A phenylalanine on a helix of the target, a DUF7793 domain-containing protein, lay against three leucines and an isoleucine of the starting 77-residue minibinder. All structures and binding effects here were computed, not measured, and may be mistaken.

Target sequence: MVANNIHTQLNHAEIIHLQHNLYLLKFDDNYEIELEDAIEIDQAFIKITNNQPFCVVVDARNKYSSVSNDARNFFANDPEILPIRKKIALVVNNMPTRMIANFFVKFNRPKTPTKVFNDYSKAIDWLNEE

Starting binder: NKLIEELFELVKELRELAKKHGTPEAMFVLKIVENIVKEYLEEAKEADEDKREEVEEKLELLIELVKDLVEYFKSQQ

A model of the two together, with the target as the first chain:
Amino acid sequence: MVANNIHTQLNHAEIIHLQHNLYLLKFDDNYEIELEDAIEIDQAFIKITNNQPFCVVVDARNKYSSVSNDARNFFANDPEILPIRKKIALVVNNMPTRMIANFFVKFNRPKTPTKVFNDYSKAIDWLNEE
Amino acid sequence: NKLIEELFELVKELRELAKKHGTPEAMFVLKIVENIVKEYLEEAKEADEDKREEVEEKLELLIELVKDLVEYFKSQQ
């Protein structure tokens, strides 16, 4: 149950430990994640995971959360997180947001394997694959 | 060039469609697209010869995205 999981509350995001090496990341609704926020999030992951390999599902089924250009590029290139962040699943629930997410996967060519889903459970299944 | 002119015309069309819909979703999508275009233009301005092919590929991807979004919002009328 999510209620029994360890929750880490940040200024504009929340990290929830789901199981083993799997984490859920949620951004505040109606807020654009800035560079300072992205740095805080990655540092929190390093601390929470004890610098061990992990996977993350980003639940972007929020109404209007976004990530600034600088924050997005920091997430893509953070040298401290790249060695330990093994997979990213993005869950989006509407067609235009899904189009944008798929574009960013191609445009940024992220070093962390990244896939876009419209179904949370399918995202979790993919993150659990070897 | 002709592709950049095409991009600007597509973004103008997307903006008109987003205003016509007037929904928070449409305005959010427009905001994201405008941020992407701004990032692309800054990258293209700073690109040297060895990054030229990458910048051209990114322009084509961006045109494709905006075309798809325009078609999506037209279908929602």

That residue, target Phe103, belonged to a hydrophobic stretch running from Met95 to Phe107, faced by binder helices 2 and 3. Replacements were always made in the reference, the best binder so far.

## Mutant 1

Predicted affinity after p.Leu61Val was reduced. On helix 3, leucine had touched target Phe103 and Lys106; valine kept both and added Phe107. The contacts did not explain the loss, though valine's lower helix propensity might.

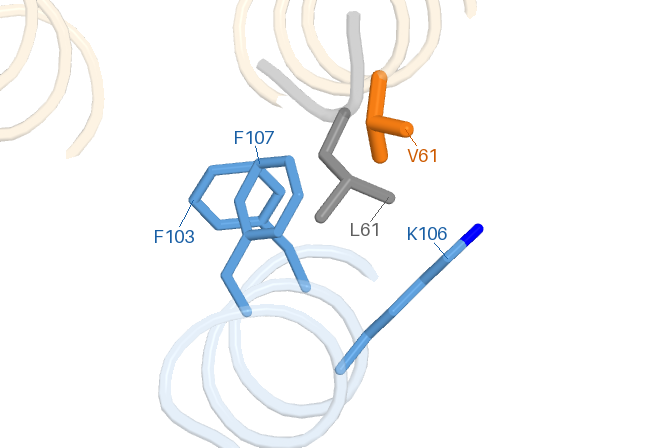
p.Leu61Val beside target Phe103, Lys106 and Phe107, with the old side chain gray, the new orange and target residues blue. Here and below, any dashes link polar atoms that lie close in one sampled model; only those that persist from model to model count as bonds in the text.

## Mutant 2

In the model, p.Glu25Ile seemed favorable to binding, and this mutant became the reference. On helix 2, glutamate had met only target Pro96, whereas isoleucine also reached Tyr64 and Asn94. Binder Phe28 gained target Thr97. A nonpolar side chain plausibly covered the tyrosine and proline rings better.

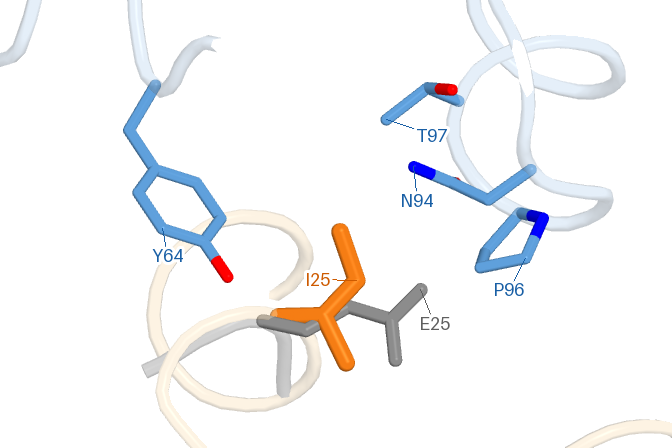
p.Glu25Ile with target Tyr64, Asn94, Pro96 and Thr97.

## Mutant 3

Following p.Lys31Tyr + p.Glu39Leu + p.Leu65Tyr + p.Tyr72Leu, the binder was expected to bind far less tightly. No reliable pose emerged. The replacements removed the charges that had paired with target Glu32 and Arg72 and altered two residues resting on target Met99, but none could be blamed individually.

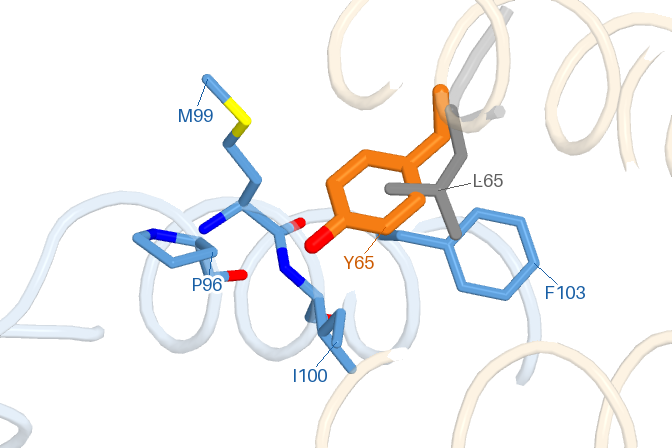
p.Leu65Tyr overlaid on the reference pose, with target Pro96, Met99, Ile100 and Phe103.

## Mutant 4

Within helix 3, p.Glu57Gly had a roughly neutral influence on computed binding and was not kept. The salt bridge to target Arg109 disappeared, suggesting that it contributed little.

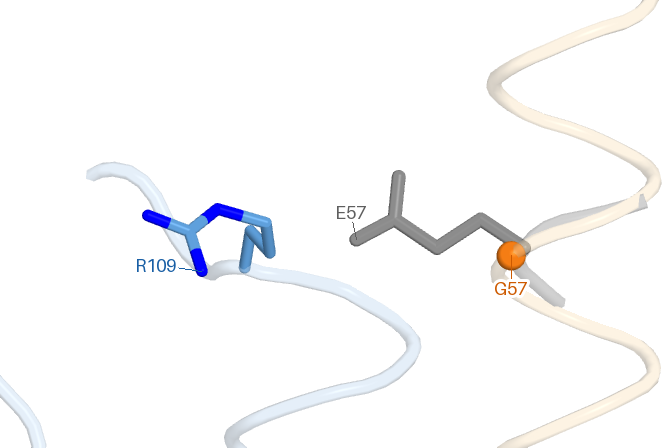
p.Glu57Gly with target Arg109.

## Mutant 5

For p.Ile25Val + p.Val29Trp + p.Glu39Lys + p.Asp68Val, the model expected binding to fall sharply. Binder Val25 lost target Asn94 and Pro96, and binder Lys39 lost the polar links to target Arg72 and Asn73, perhaps through charge repulsion. New packing of binder Trp29 and Val68 against target Thr97 and Met99, respectively, did not compensate.

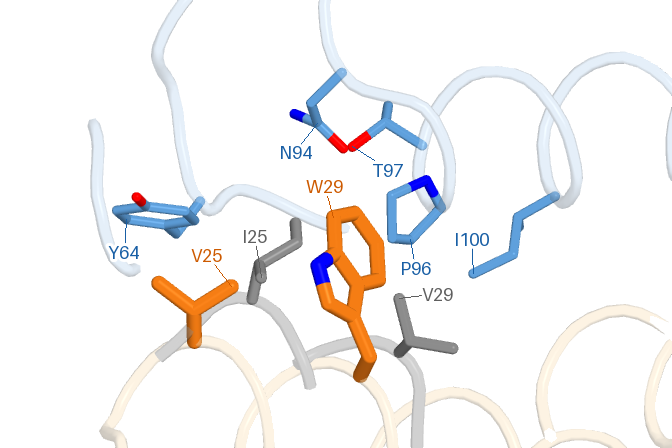
p.Val29Trp + p.Ile25Val with target Tyr64, Asn94, Pro96, Thr97 and Ile100.

## Mutant 6

Here p.Lys45Arg was examined. Predicted binding was essentially unaffected, and the reference stood. Neither side chain at this helix 2 position made lasting contact with the target.

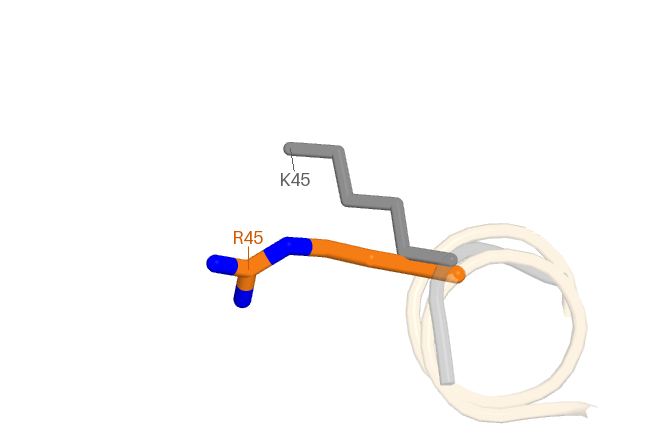
p.Lys45Arg, with no target residue near enough to draw.

## Mutant 7

Modelled affinity after p.Lys31Met + p.Ile32Val + p.Glu57Gln + p.Leu69Tyr was greatly reduced. Salt bridges to target Glu32 and Arg109 vanished. Binder Tyr69 hydrogen-bonded to the backbone of target Pro96 and Ile100, while binder Val29 lost both residues, possibly crowded out by the ring.

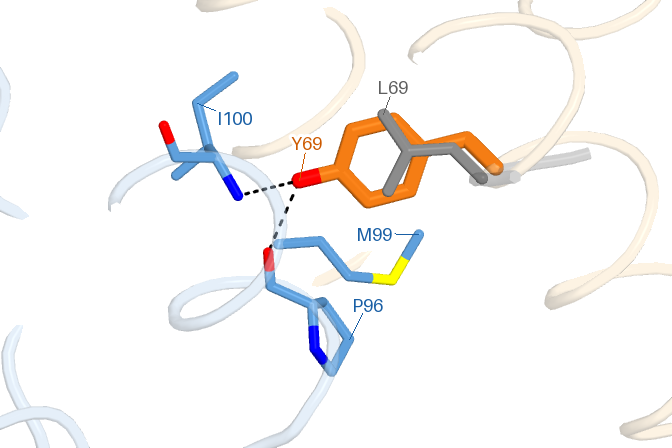
p.Leu69Tyr with target Pro96, Met99 and Ile100.

## Mutant 8

Placed in the reference, p.Glu43Ile + p.Asp50Glu + p.Leu61Phe + p.Lys67Arg seemed inconsequential for predicted binding and was not retained. Binder Ile43 newly reached target Phe107, and binder Phe61 kept leucine's partners, target Phe103 and Lys106. Positions 50, in a binder loop, and 67, on helix 3, stayed out of the interface.

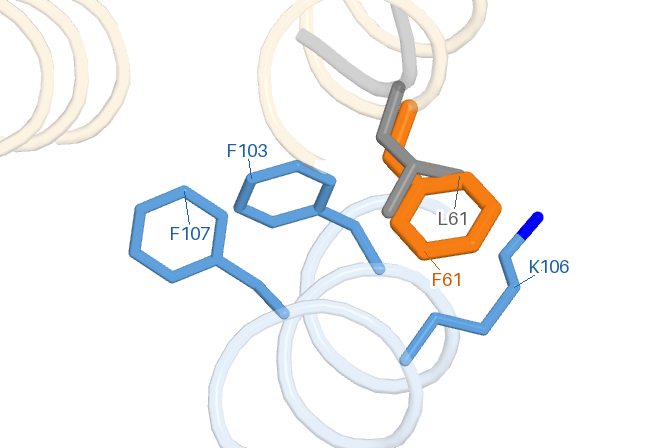
p.Leu61Phe with target Phe103, Lys106 and Phe107.

## Mutant 9

Following p.Phe28Leu, the binder was predicted to bind about as tightly as the reference, which remained in place. The smaller helix 2 residue kept target Tyr64 but gave up Ser65, Ser66 and Thr97. Binder Ile32 picked up target Ser66, perhaps offsetting the loss.

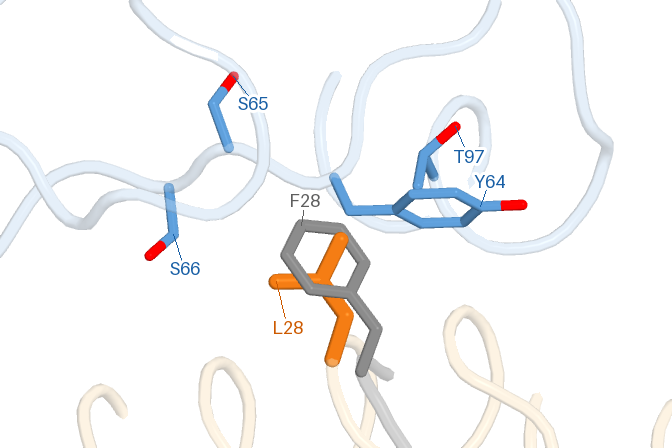
p.Phe28Leu with target Tyr64, Ser65, Ser66 and Thr97.

## Mutant 10

Within the binding region, p.Ile25Leu + p.Ile36Ala + p.Lys58Val + p.Leu61Phe disfavored computed binding. Binder Leu25 lost target Pro96, binder Tyr72 lost target Met99, and binder Ala36 and Phe61 both missed target Phe103. Thinner coverage of the hydrophobic stretch was a plausible cause.

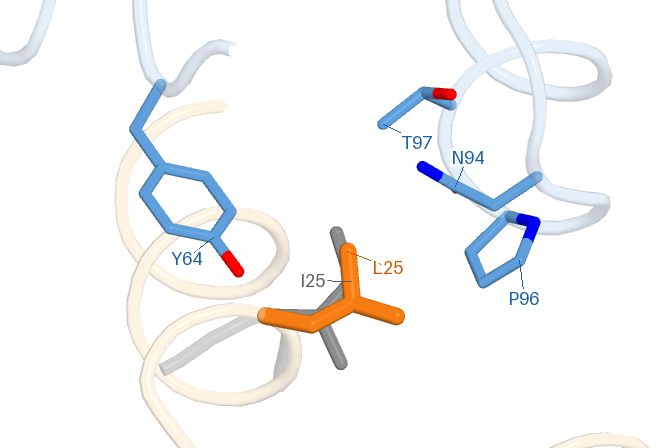
p.Ile25Leu with target Tyr64, Asn94, Pro96 and Thr97.

## Mutant 11

For p.Ile25Glu + p.Ile36Ala + p.Glu39Gly + p.Asp48Gly, the model expected binding roughly to hold, and the reference stayed. Binder position 25 lost target Tyr64 and Asn94, position 36 lost target Phe103, and position 39 lost target Arg72 and Asn73. Loop position 48 remained unengaged, while binder Tyr40 gained target Phe107. These contacts left the tolerance unexplained, especially as the helpful isoleucine of mutant 2 had been removed.

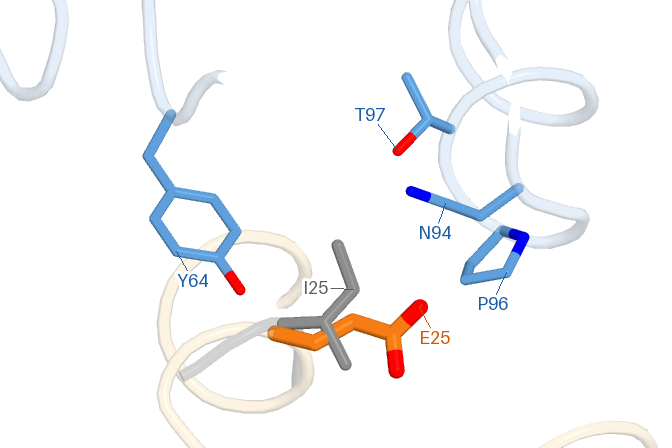
p.Ile25Glu with target Tyr64, Asn94, Pro96 and Thr97.

## Mutant 12

Here p.Val29Thr + p.Glu39Lys + p.Asp68Phe + p.Leu69Phe was examined. Predicted binding was diminished. Binder Lys39 paired with target Asp70, replacing the bridge to Arg72, and the new phenylalanines added hydrophobic contacts. However, binder Thr29 and Leu65 lost target Ile100, and binder Ile32 and Leu61 lost target Phe104 and Phe103, respectively. The added bulk may have disturbed existing packing.

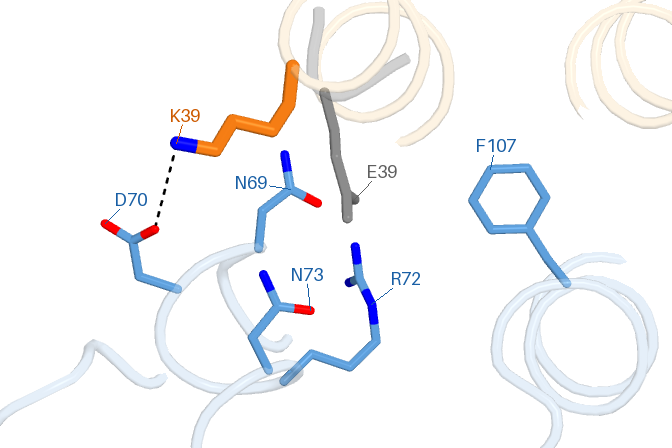
p.Glu39Lys with target Asn69, Asp70, Arg72, Asn73 and Phe107.

## Mutant 13

Computed affinity after p.Asn35Arg + p.Glu39Gln + p.Asp68Glu + p.Leu69Asp was severely reduced, and the binder could not be placed with confidence. Binder Asn35 had hydrogen-bonded to target Glu32 and Asn69, and binder Leu69 had covered target Pro96 and Met99. Burying aspartate against that nonpolar pair was probably costly, though this was not tested alone.

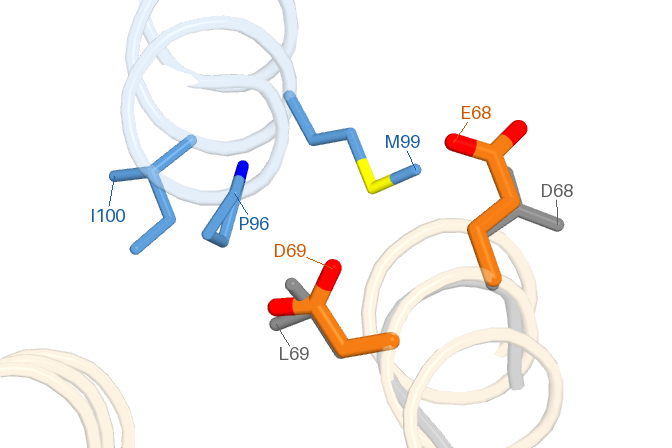
p.Leu69Asp + p.Asp68Glu overlaid on the reference pose, with target Pro96, Met99 and Ile100.

## Mutant 14

The combination p.Glu39Leu + p.Leu61Val + p.Leu65Tyr + p.Tyr72Trp seemed strongly unfavorable to modelled binding and yielded no trustworthy pose. Like mutant 3, it removed the partner of target Arg72, changed binder Tyr72, and introduced a hydroxyl where leucine had met target Met99, Ile100 and Phe103. It also carried the unfavorable valine of mutant 1.

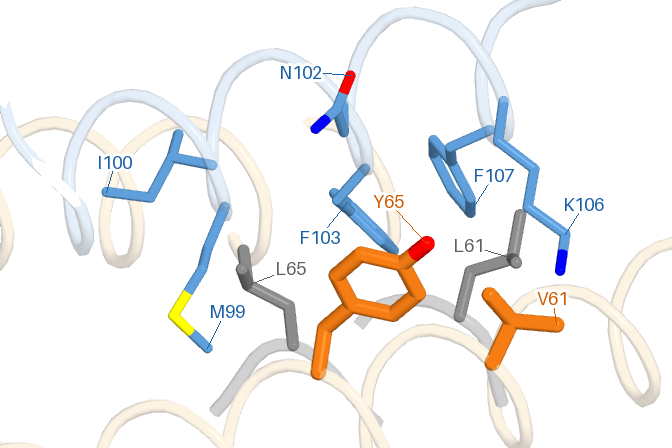
p.Leu65Tyr + p.Leu61Val with target Met99, Ile100, Asn102, Phe103, Lys106 and Phe107.

## Mutant 15

Following p.Leu65Lys, the binder was expected to bind much less tightly. On helix 3, lysine kept target Phe103 but lost Met99 and Ile100. Binder Ile32 and Glu39 also lost target Phe104 and Asn73, respectively. A charge in this hydrophobic center apparently unsettled the wider interface.

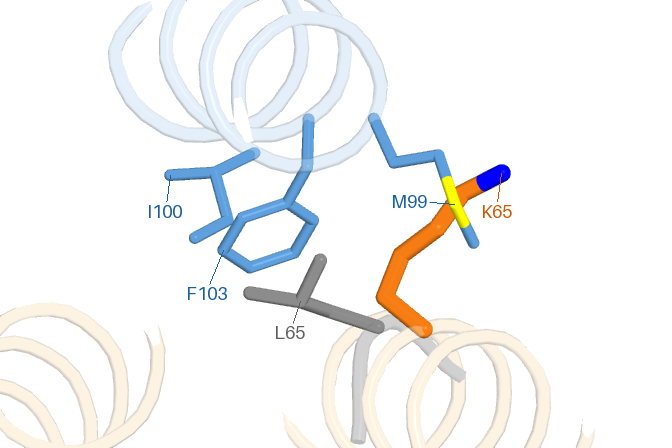
p.Leu65Lys with target Met99, Ile100 and Phe103.

## Mutant 16

The replacement p.Glu57Asp had little influence on predicted binding and was not adopted. The shorter acid only grazed target Arg109, again suggesting a dispensable salt bridge.

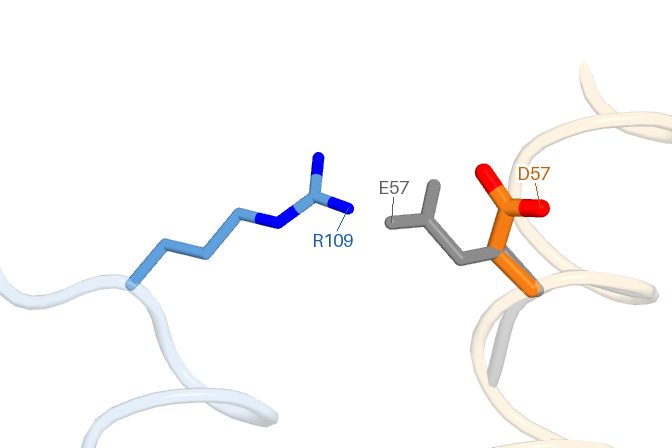
p.Glu57Asp with target Arg109.

## Mutant 17

For p.Pro24Arg + p.Ile36Ala + p.Glu43Ile + p.Leu65Phe, the model expected binding to rise, and all four were carried forward. Binder Arg24 kept target Tyr64 and added a hydrogen bond to Asn30. Binder Phe65 set a nonpolar ring against target Met99, Ile100 and Phe103; binder Ala36, still touching target Phe103 and Phe104, may have made room for it. Target Phe107 gained packing from binder Ile43 and Glu39, and its backbone gained a hydrogen bond from binder Lys58. Binder Val29 lost target Pro96 and Ile100. No single replacement could be credited.

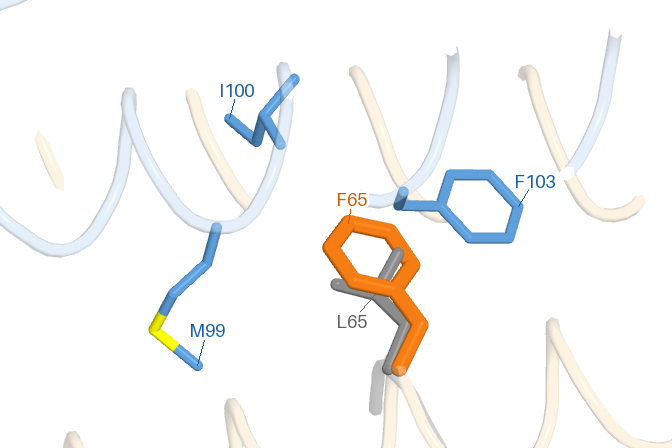
p.Leu65Phe with target Met99, Ile100 and Phe103.

## The resulting binder

Mutant 17, which also carried p.Glu25Ile, was the best design overall, with a confidently modelled interface and better predicted binding than the start.

Final binder: NKLIEELFELVKELRELAKKHGTRIAMFVLKIVENAVKEYLEIAKEADEDKREEVEEKLELLIEFVKDLVEYFKSQQ

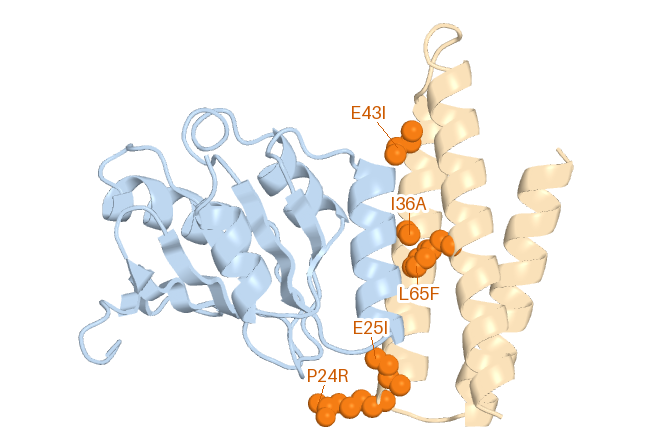
The whole final complex, target pale blue and binder pale orange, with side chains that differ from the start as orange spheres.

The predictions favored nonpolar coverage of the target from Met95 to Phe107, centered on binder position 65. Leucine suited that position, as did phenylalanine with its accompanying replacements. Lysine was strongly disfavored, and tyrosine appeared only in much poorer combinations. Isoleucine was favored at binder position 25, against target Tyr64 and Pro96, although one combination tolerated its loss. Binder Ile32, Ala36, Ile43, Leu62, Leu69 and Tyr72 completed the hydrophobic face, and leucine could stand in for binder Phe28.

Polar contacts seemed more negotiable: the salt bridge from binder Glu57 was expendable, and binder Glu39, retained against target Arg72 and Asn73, gave way to glycine in one neutral combination. The predictions argued against valine at binder position 61, tentatively against aromatic or acidic residues at position 69, which were tested only in groups, and most clearly against a buried charge at position 65.